The target is Stage V sporulation protein S, a small bacterial protein associated with spore formation. The site for the binder, a nanobody (VHH), spans a strand near the target's N terminus and one face of a neighbouring helix.

Target sequence: MEVLKVSAKSNPNSVAGALAGVLREKGCAEMQAIGAGALNQAVKAVAIARGFVAPSGVDLICIPAFTDILIDGEERTAIKLIVEPR

Starting nanobody: QVQLQESGGGLVQPGGSLRLSCAASGFTFSDYGMSWVRQAPGEGREWVSYILRGGSFTYYADSVKGRFTIARDNVKNTLYLLMDSLKSDDTAVYYCARPRSYIVLPLDDDDVDVWGQGTQVTVSS

Modelled complex:
């Protein structure tokens, strides 16, 4: 599964394009976001990607979950978004 | 050993065109997204373009959008950057870069796993 790391400085349109590409190539994707700003950009990207894939008859769902990742040797809680067609 | 080798740089007049190539070896090229990064004299590195492993998604920095085209040949293990309508601001060393196994936009230096040696592009009248 391809992982997209999203930050508060990420452009949602660009992330959405990458997300749509991953879905075309692999059928599902995981996004990871730490903090409210990054999560905002990730959710916006999913919303935009739904528009990119709708002409192909694809309808996306987004499943949020907590995940722990290591940053500088310390565990940080992140939100992962599993994105896949319905 | 993993290697990226750029070629195709040179001196060109404003408005001219160049095609950069990057030969990849030592890894399964088709398993990775790839990027071009440039560094102008006295400046930090600028992420120029990205292409997904299968080629179905491309990204361009605003400064080059509409003028540069990233492409890949997964049979020849080669990454390309077609540069048209070159301007003096495009003068830089251009690096082929293999990002880490995750996708991040925009790409920072810390997100690059393997760097090429770079090829000089000079746009001067």
């Amino acid at each position: 599964m391809e992982v997209l790391k999203v930050s508060a400085k990420s452009n949602p349109n660009s992330v959405a394009g990458a997300l749509a590409g991953v879905l075309r190539e692999k059928g599902c994707a995981e996004m990871q976001a730490i903090g409210a700003g990054a999560l905002n950009q990730a959710v916006k990207a999913v919303a935009i990607a739904r528009g990119f894939v709708a002409p192909s008859g694809v309808d996306l769902i987004c499943i949020p979950a907590f995940t722990d990742i290591l940053i500088d040797g310390e565990e940080r809680t992140a939100i992962k978004l599993i994105v896949e067609p319905r | 050993q993993v290697q990226l080798q750029e070629s195709g740089g040179g001196l060109v007049q404003p408005g001219g065109s160049l095609r950069l190539s990057c030969a990849a070896s030592g890894f399964t090229f088709s398993d990775y997204g790839m990027s071009w990064v440039r560094q102008a004299p006295g400046e930090g590195r600028e992420w120029v373009s990205y292409i997904l492993r299968g080629g179905s998604f491309t990204y361009y920095a605003d400064s080059v959008k509409g003028r540069f085209t990233i492409a890949r040949d997964n049979v020849k293990n080669t990454l390309y950057l077609l540069m048209d309508s070159l301007k003096s601001d495009d003068t830089a060393v251009y690096y082929c870069a293999r990002p880490r196994s995750y996708i991040v936009l925009p790409l920072d230096d810390d997100d690059v796993d393997v760097w090429g040696q770079g090829t000089q592009v000079t746009v001067s009248s």

All structures and binding outcomes here are predictions, with no experimental measurements behind them. Numbering runs sequentially along each chain and follows no antibody scheme. Residues belong to the binder unless marked as the target's.

Round 1 tests Y102P in CDR3, where the tyrosine rests against target V3 and K5. The predicted effect on affinity is strongly detrimental. No reliable bound arrangement emerges, and the swap is dropped. Proline removes the aromatic ring and may also distort the backbone beside I103, which hydrogen-bonds to the target strand.

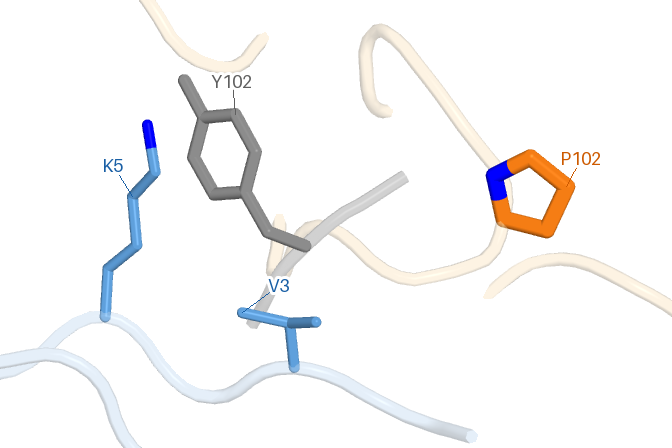
Y102P laid onto the earlier design's pose near target V3 and K5, with the old side chain gray, the new one orange and target residues blue. Dashes in these pictures mark polar contacts in a single prediction; the text follows the consensus of the predictions, so the two can differ.

Round 2, L52T/Y102T, changes the same tyrosine along with a CDR2 leucine that lies against target G21, V22 and E25. According to the prediction, the pair makes the binder much worse at holding the target. The variant cannot be placed with confidence. Threonine may be too small and polar for either patch, though the two effects cannot be separated.

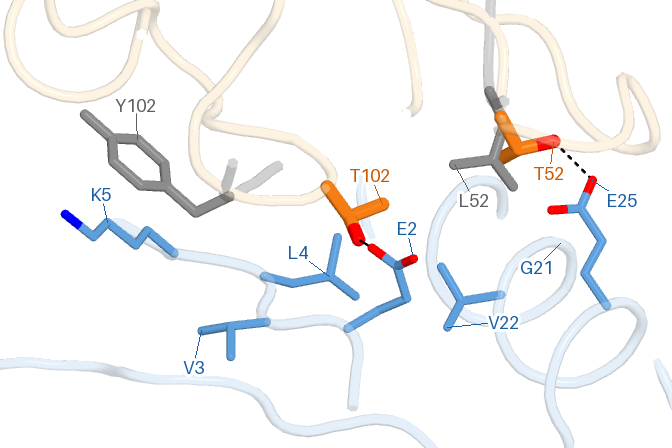
L52T/Y102T with target E2 to K5, G21, V22 and E25.

Round 3 brings Y59W/L105I. Both Y59 in CDR2 and L105 in CDR3 touch target S14, and the L105 backbone hydrogen-bonds to target S10. In this variant, modelled recognition of the target is better, and it becomes the working design. W59 only grazes target S14, while I105 brushes target S10, S14 and A18. These light contacts do not explain the gain, and neither swap can be credited alone.

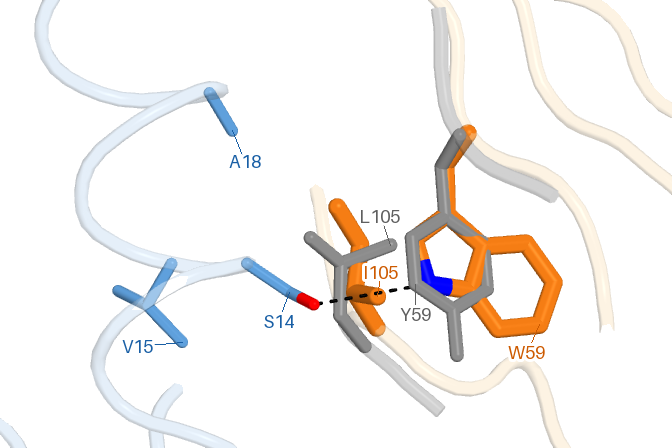
Y59W/L105I with target S14, V15 and A18.

Round 4 tests S56R in CDR2. The serine sits against target E25 and hydrogen-bonds to it and to the target G21 backbone, while its own backbone bonds to target R24 and E25. The expected effect on affinity is severely detrimental. No dependable pose is found, plausibly because arginine is too long to reproduce this close network.

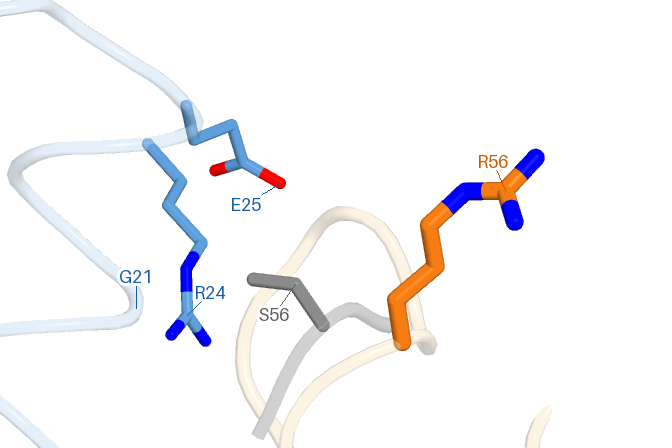
S56R with target G21, R24 and E25.

In round 5, F57T replaces a CDR2 ring that covers target G17 and A18. The swap is predicted to leave the binder far less able to hold the target. Its placement becomes uncertain. Glycine and alanine leave a flat patch on a helix, which a broad ring probably covers better than threonine can.

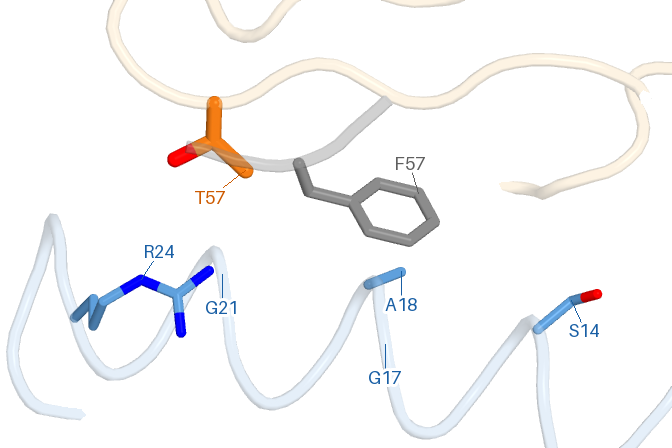
F57T with target S14, G17, A18, G21 and R24.

Round 6, S56Q, returns to the serine bonded to target G21, R24 and E25. Computed recognition is much poorer, and no convincing complex forms. Glutamine can also donate and accept hydrogen bonds, so polarity alone seems insufficient without serine's short reach.

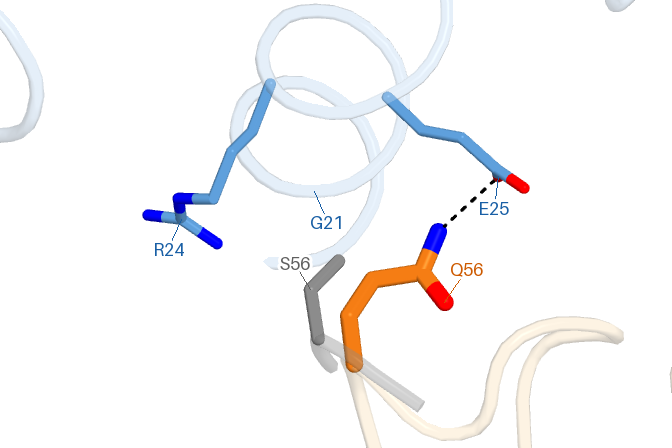
S56Q with target G21, R24 and E25.

Round 7 introduces G33H at a CDR1 position with no steady target contact. The predicted effect on affinity is beneficial, and the swap joins the working design. H33 hydrogen-bonds to target E2, which already forms a salt bridge with binder R53. The histidine likely spans a gap that glycine leaves open, giving the carboxylate another partner.

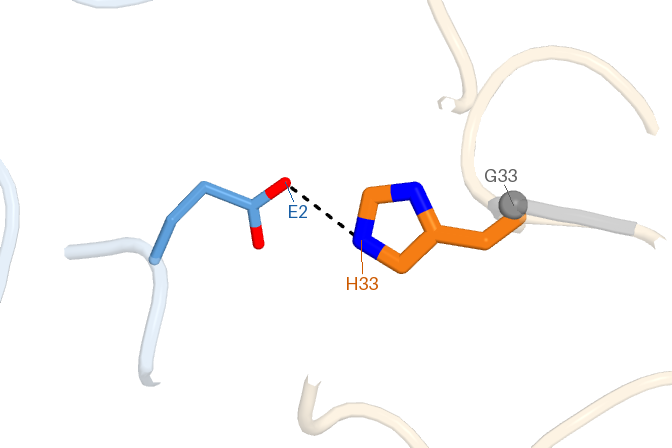
G33H with target E2.

Round 8 combines G54S/Y102G. The G54 backbone in CDR2 hydrogen-bonds to target E25, and Y102 lies over target V3 and K5. According to the prediction, the binder becomes much worse at holding the target. The pose shifts: S54 bonds to target E25, and the G102 and V104 backbones pair with target V3. Meanwhile, L52 and G55 lose their contacts with target E25, and S56 loses its bond to target G21. The new bonds apparently do not repay the disturbed helix contacts, though neither swap is isolated here.

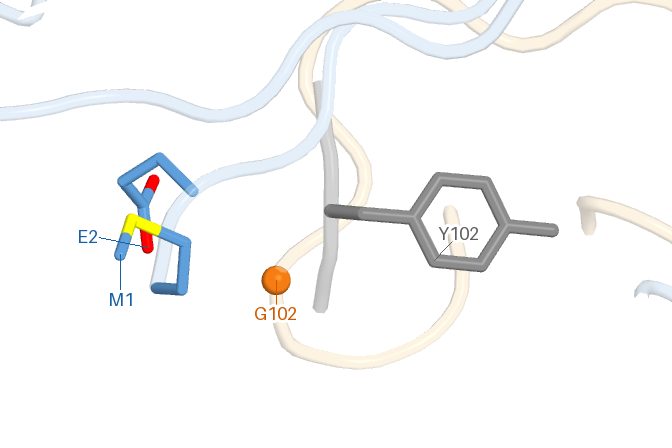
Y102G with target M1 and E2, the old binder laid onto the new pose.

Round 9 tests L52D, at the leucine nestled against target G21, V22 and E25. Modelled recognition is far poorer. D52 puts a negative charge near target E25, and the G54 and G55 backbones lose their bonds to that glutamate. Repulsion and lost nonpolar packing probably outweigh gains elsewhere, such as a new bond from S56 to target R24.

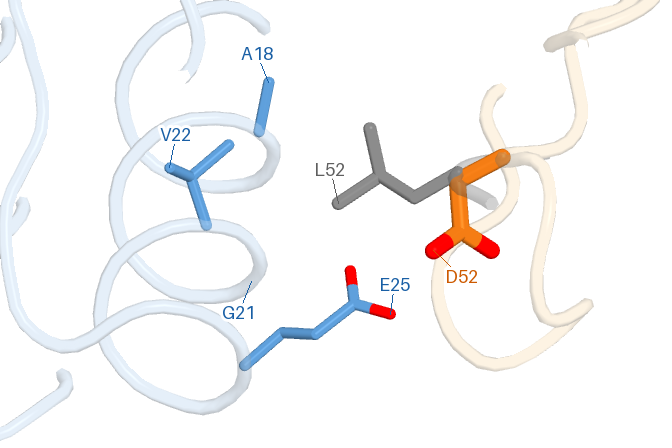
L52D with target A18, G21, V22 and E25.

Round 10 makes the swap L107P in CDR3, where the leucine has no persistent contact with the target. The expected effect on affinity is favorable, and the working design takes it up. P107 makes no persistent contact either, so the interface offers no explanation. Proline might steady the loop by restricting its backbone.

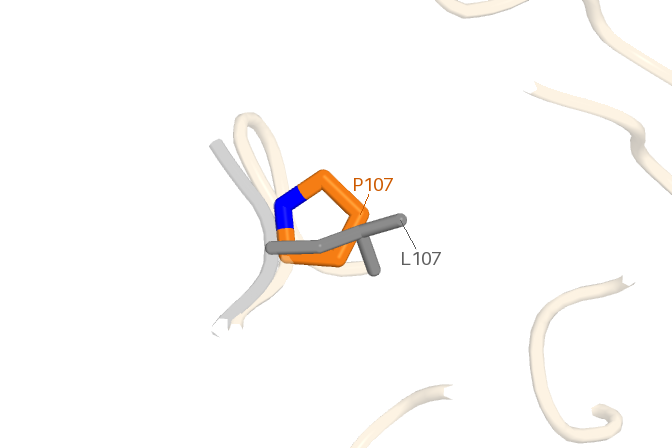
L107P, with no target residue close enough to be drawn.

Round 11, G54K/Y102G, again alters the glycine bonded to target E25 and the tyrosine on target V3 and K5. The pair is predicted to weaken the binder's hold. K54 keeps the backbone bond and leans on target E25, but G102 scarcely reaches target V3 and K5. V104 settles against target K5. The missing ring is a plausible cause, although this pair alone cannot establish that.

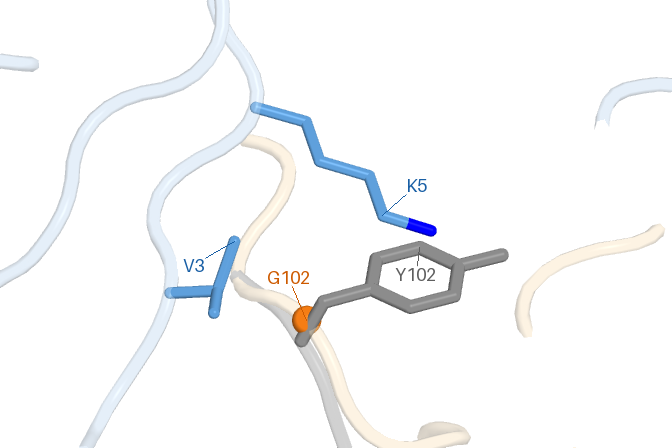
Y102G with target V3 and K5.

Round 12 tests S56D/F57Y, changing the serine bonded to target G21, R24 and E25 and the ring over target G17 and A18. Computed recognition is poorer. Y57 preserves the packing and adds a hydrogen bond to the target S14 backbone. D56 retains the backbone bond to target R24 but loses serine's other hydrogen bonds and brings like charge near target E25. L52 also slips off target V22 and E25. The contacts suggest aspartate as the likelier cause, without isolating it.

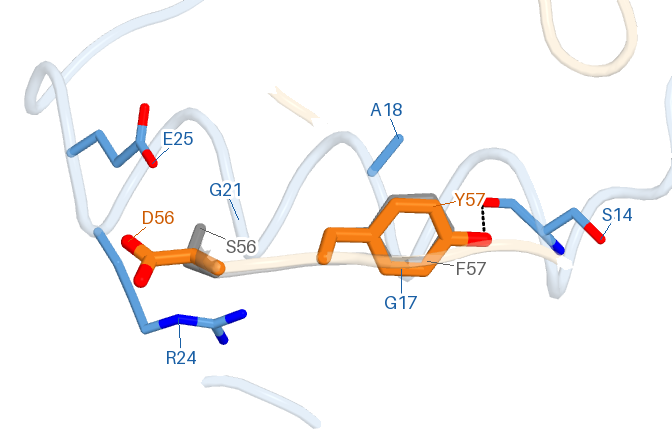
S56D/F57Y with target S14, G17, A18, G21, R24 and E25.

Round 13 applies Y102G alone, removing the ring from target V3 and K5. The predicted effect on affinity is detrimental. As in round 11, glycine only skims those residues, and V104 meets target K5. This swap is thus enough for a loss without G54K, probably because V104 cannot replace the ring's packing.

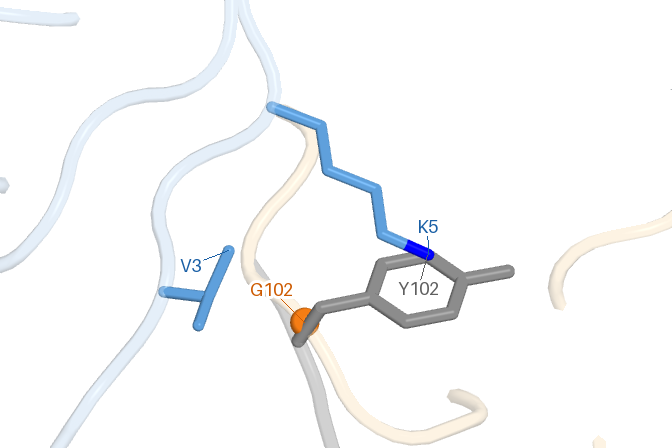
Y102G with target V3 and K5.

Round 14, H33R/Y102Q, replaces the histidine bonded to target E2 and the tyrosine against target V3 and K5. According to the prediction, the binder holds the target far less well. No trustworthy pose remains. Arginine could in principle pair with a glutamate, but its length, the loss of the tyrosine ring, or both may spoil the fit.

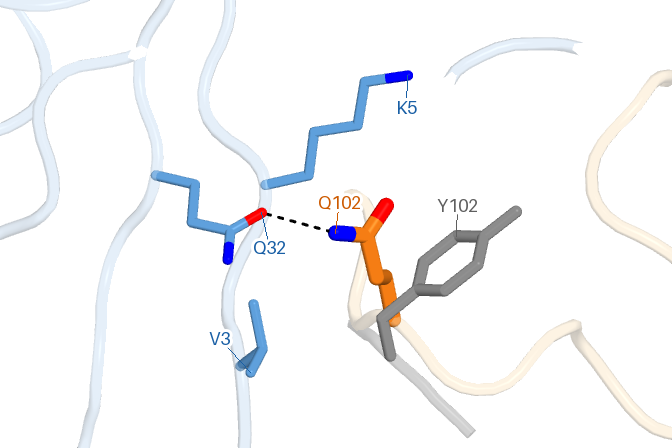
Y102Q with target V3, K5 and Q32.

Round 15 tests S56I at the serine linked to target G21, R24 and E25. Modelled recognition of the target is poorer. I56 touches target G21 but makes none of serine's hydrogen bonds. H33 also loses target E2, and L52 loses target G21 and V22, suggesting that the branched, nonpolar side chain unsettles the wider interface.

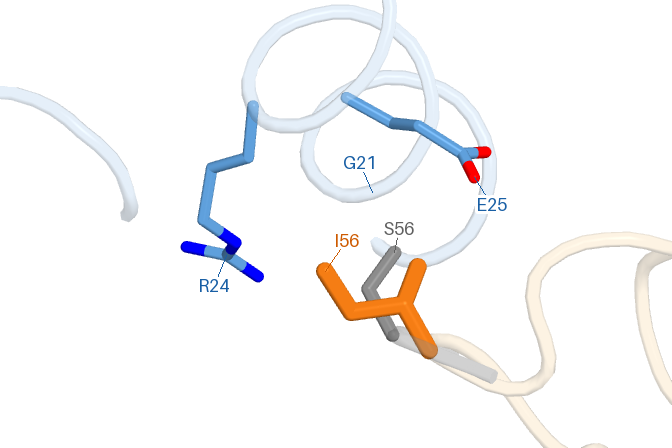
S56I with target G21, R24 and E25.

In round 16, F57Q replaces the ring lying across target G17 and A18. The expected effect on affinity is strongly detrimental. Q57 reaches only target G17, and L52 loses target V22, although W59 gains contacts with target S14 and G17. As with threonine, a polar side chain appears to be a poor substitute for an aromatic face.

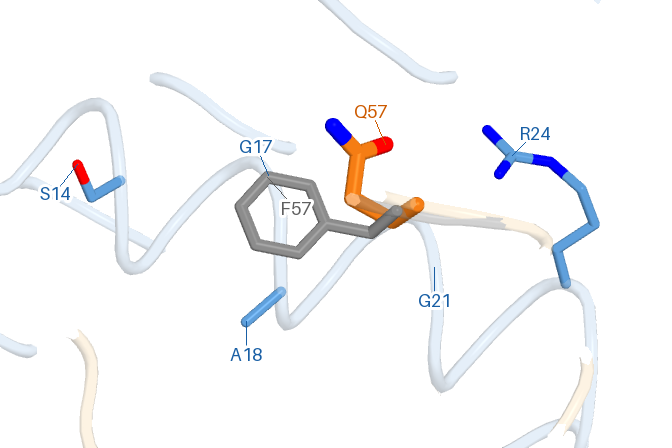
F57Q with target S14, G17, A18, G21 and R24.

The best design in the series is the working design from round 10. It carries G33H/Y59W/L105I/L107P, has a confidently modelled interface, and is predicted to bind far better than the start.

Final nanobody: QVQLQESGGGLVQPGGSLRLSCAASGFTFSDYHMSWVRQAPGEGREWVSYILRGGSFTWYADSVKGRFTIARDNVKNTLYLLMDSLKSDDTAVYYCARPRSYIVIPPDDDDVDVWGQGTQVTVSS

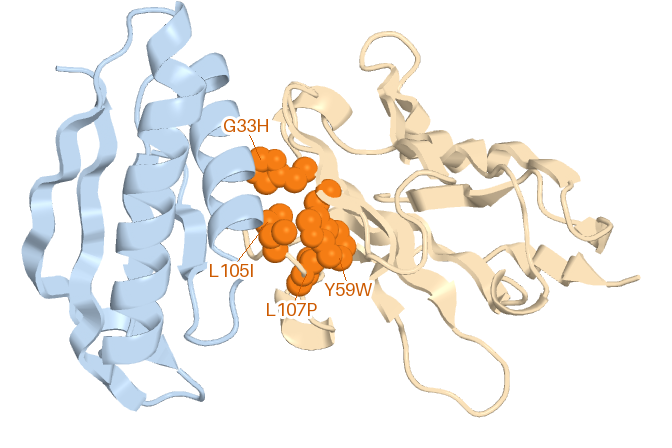
The whole final complex, with the target pale blue, the binder pale orange and the side chains that differ from the start as orange spheres.

The predictions favor a binder that engages both the helix and the strand. On the helix, CDR2 supplies a nonpolar L52 against target G21, V22 and E25, an aromatic residue at 57 over target G17 and A18, and a small hydrogen-bonding serine at 56. That serine and the G54 and G55 backbones hold target E25. On the strand, I103 pairs its backbone with target V3 and K5 while the Y102 ring covers them. Target E2 is met by the positive charge of R53 and a hydrogen bond from H33. P107 and the W59/I105 pair are also favored, for reasons the contacts leave open.

The predictions argue against acidic residues near target E25, larger side chains at 56, polar nonaromatic replacements at 57, and proline or glycine at 102. Added contacts elsewhere are a poor guide when a variant gives up the aromatic packing or the hydrogen bonds around target E25.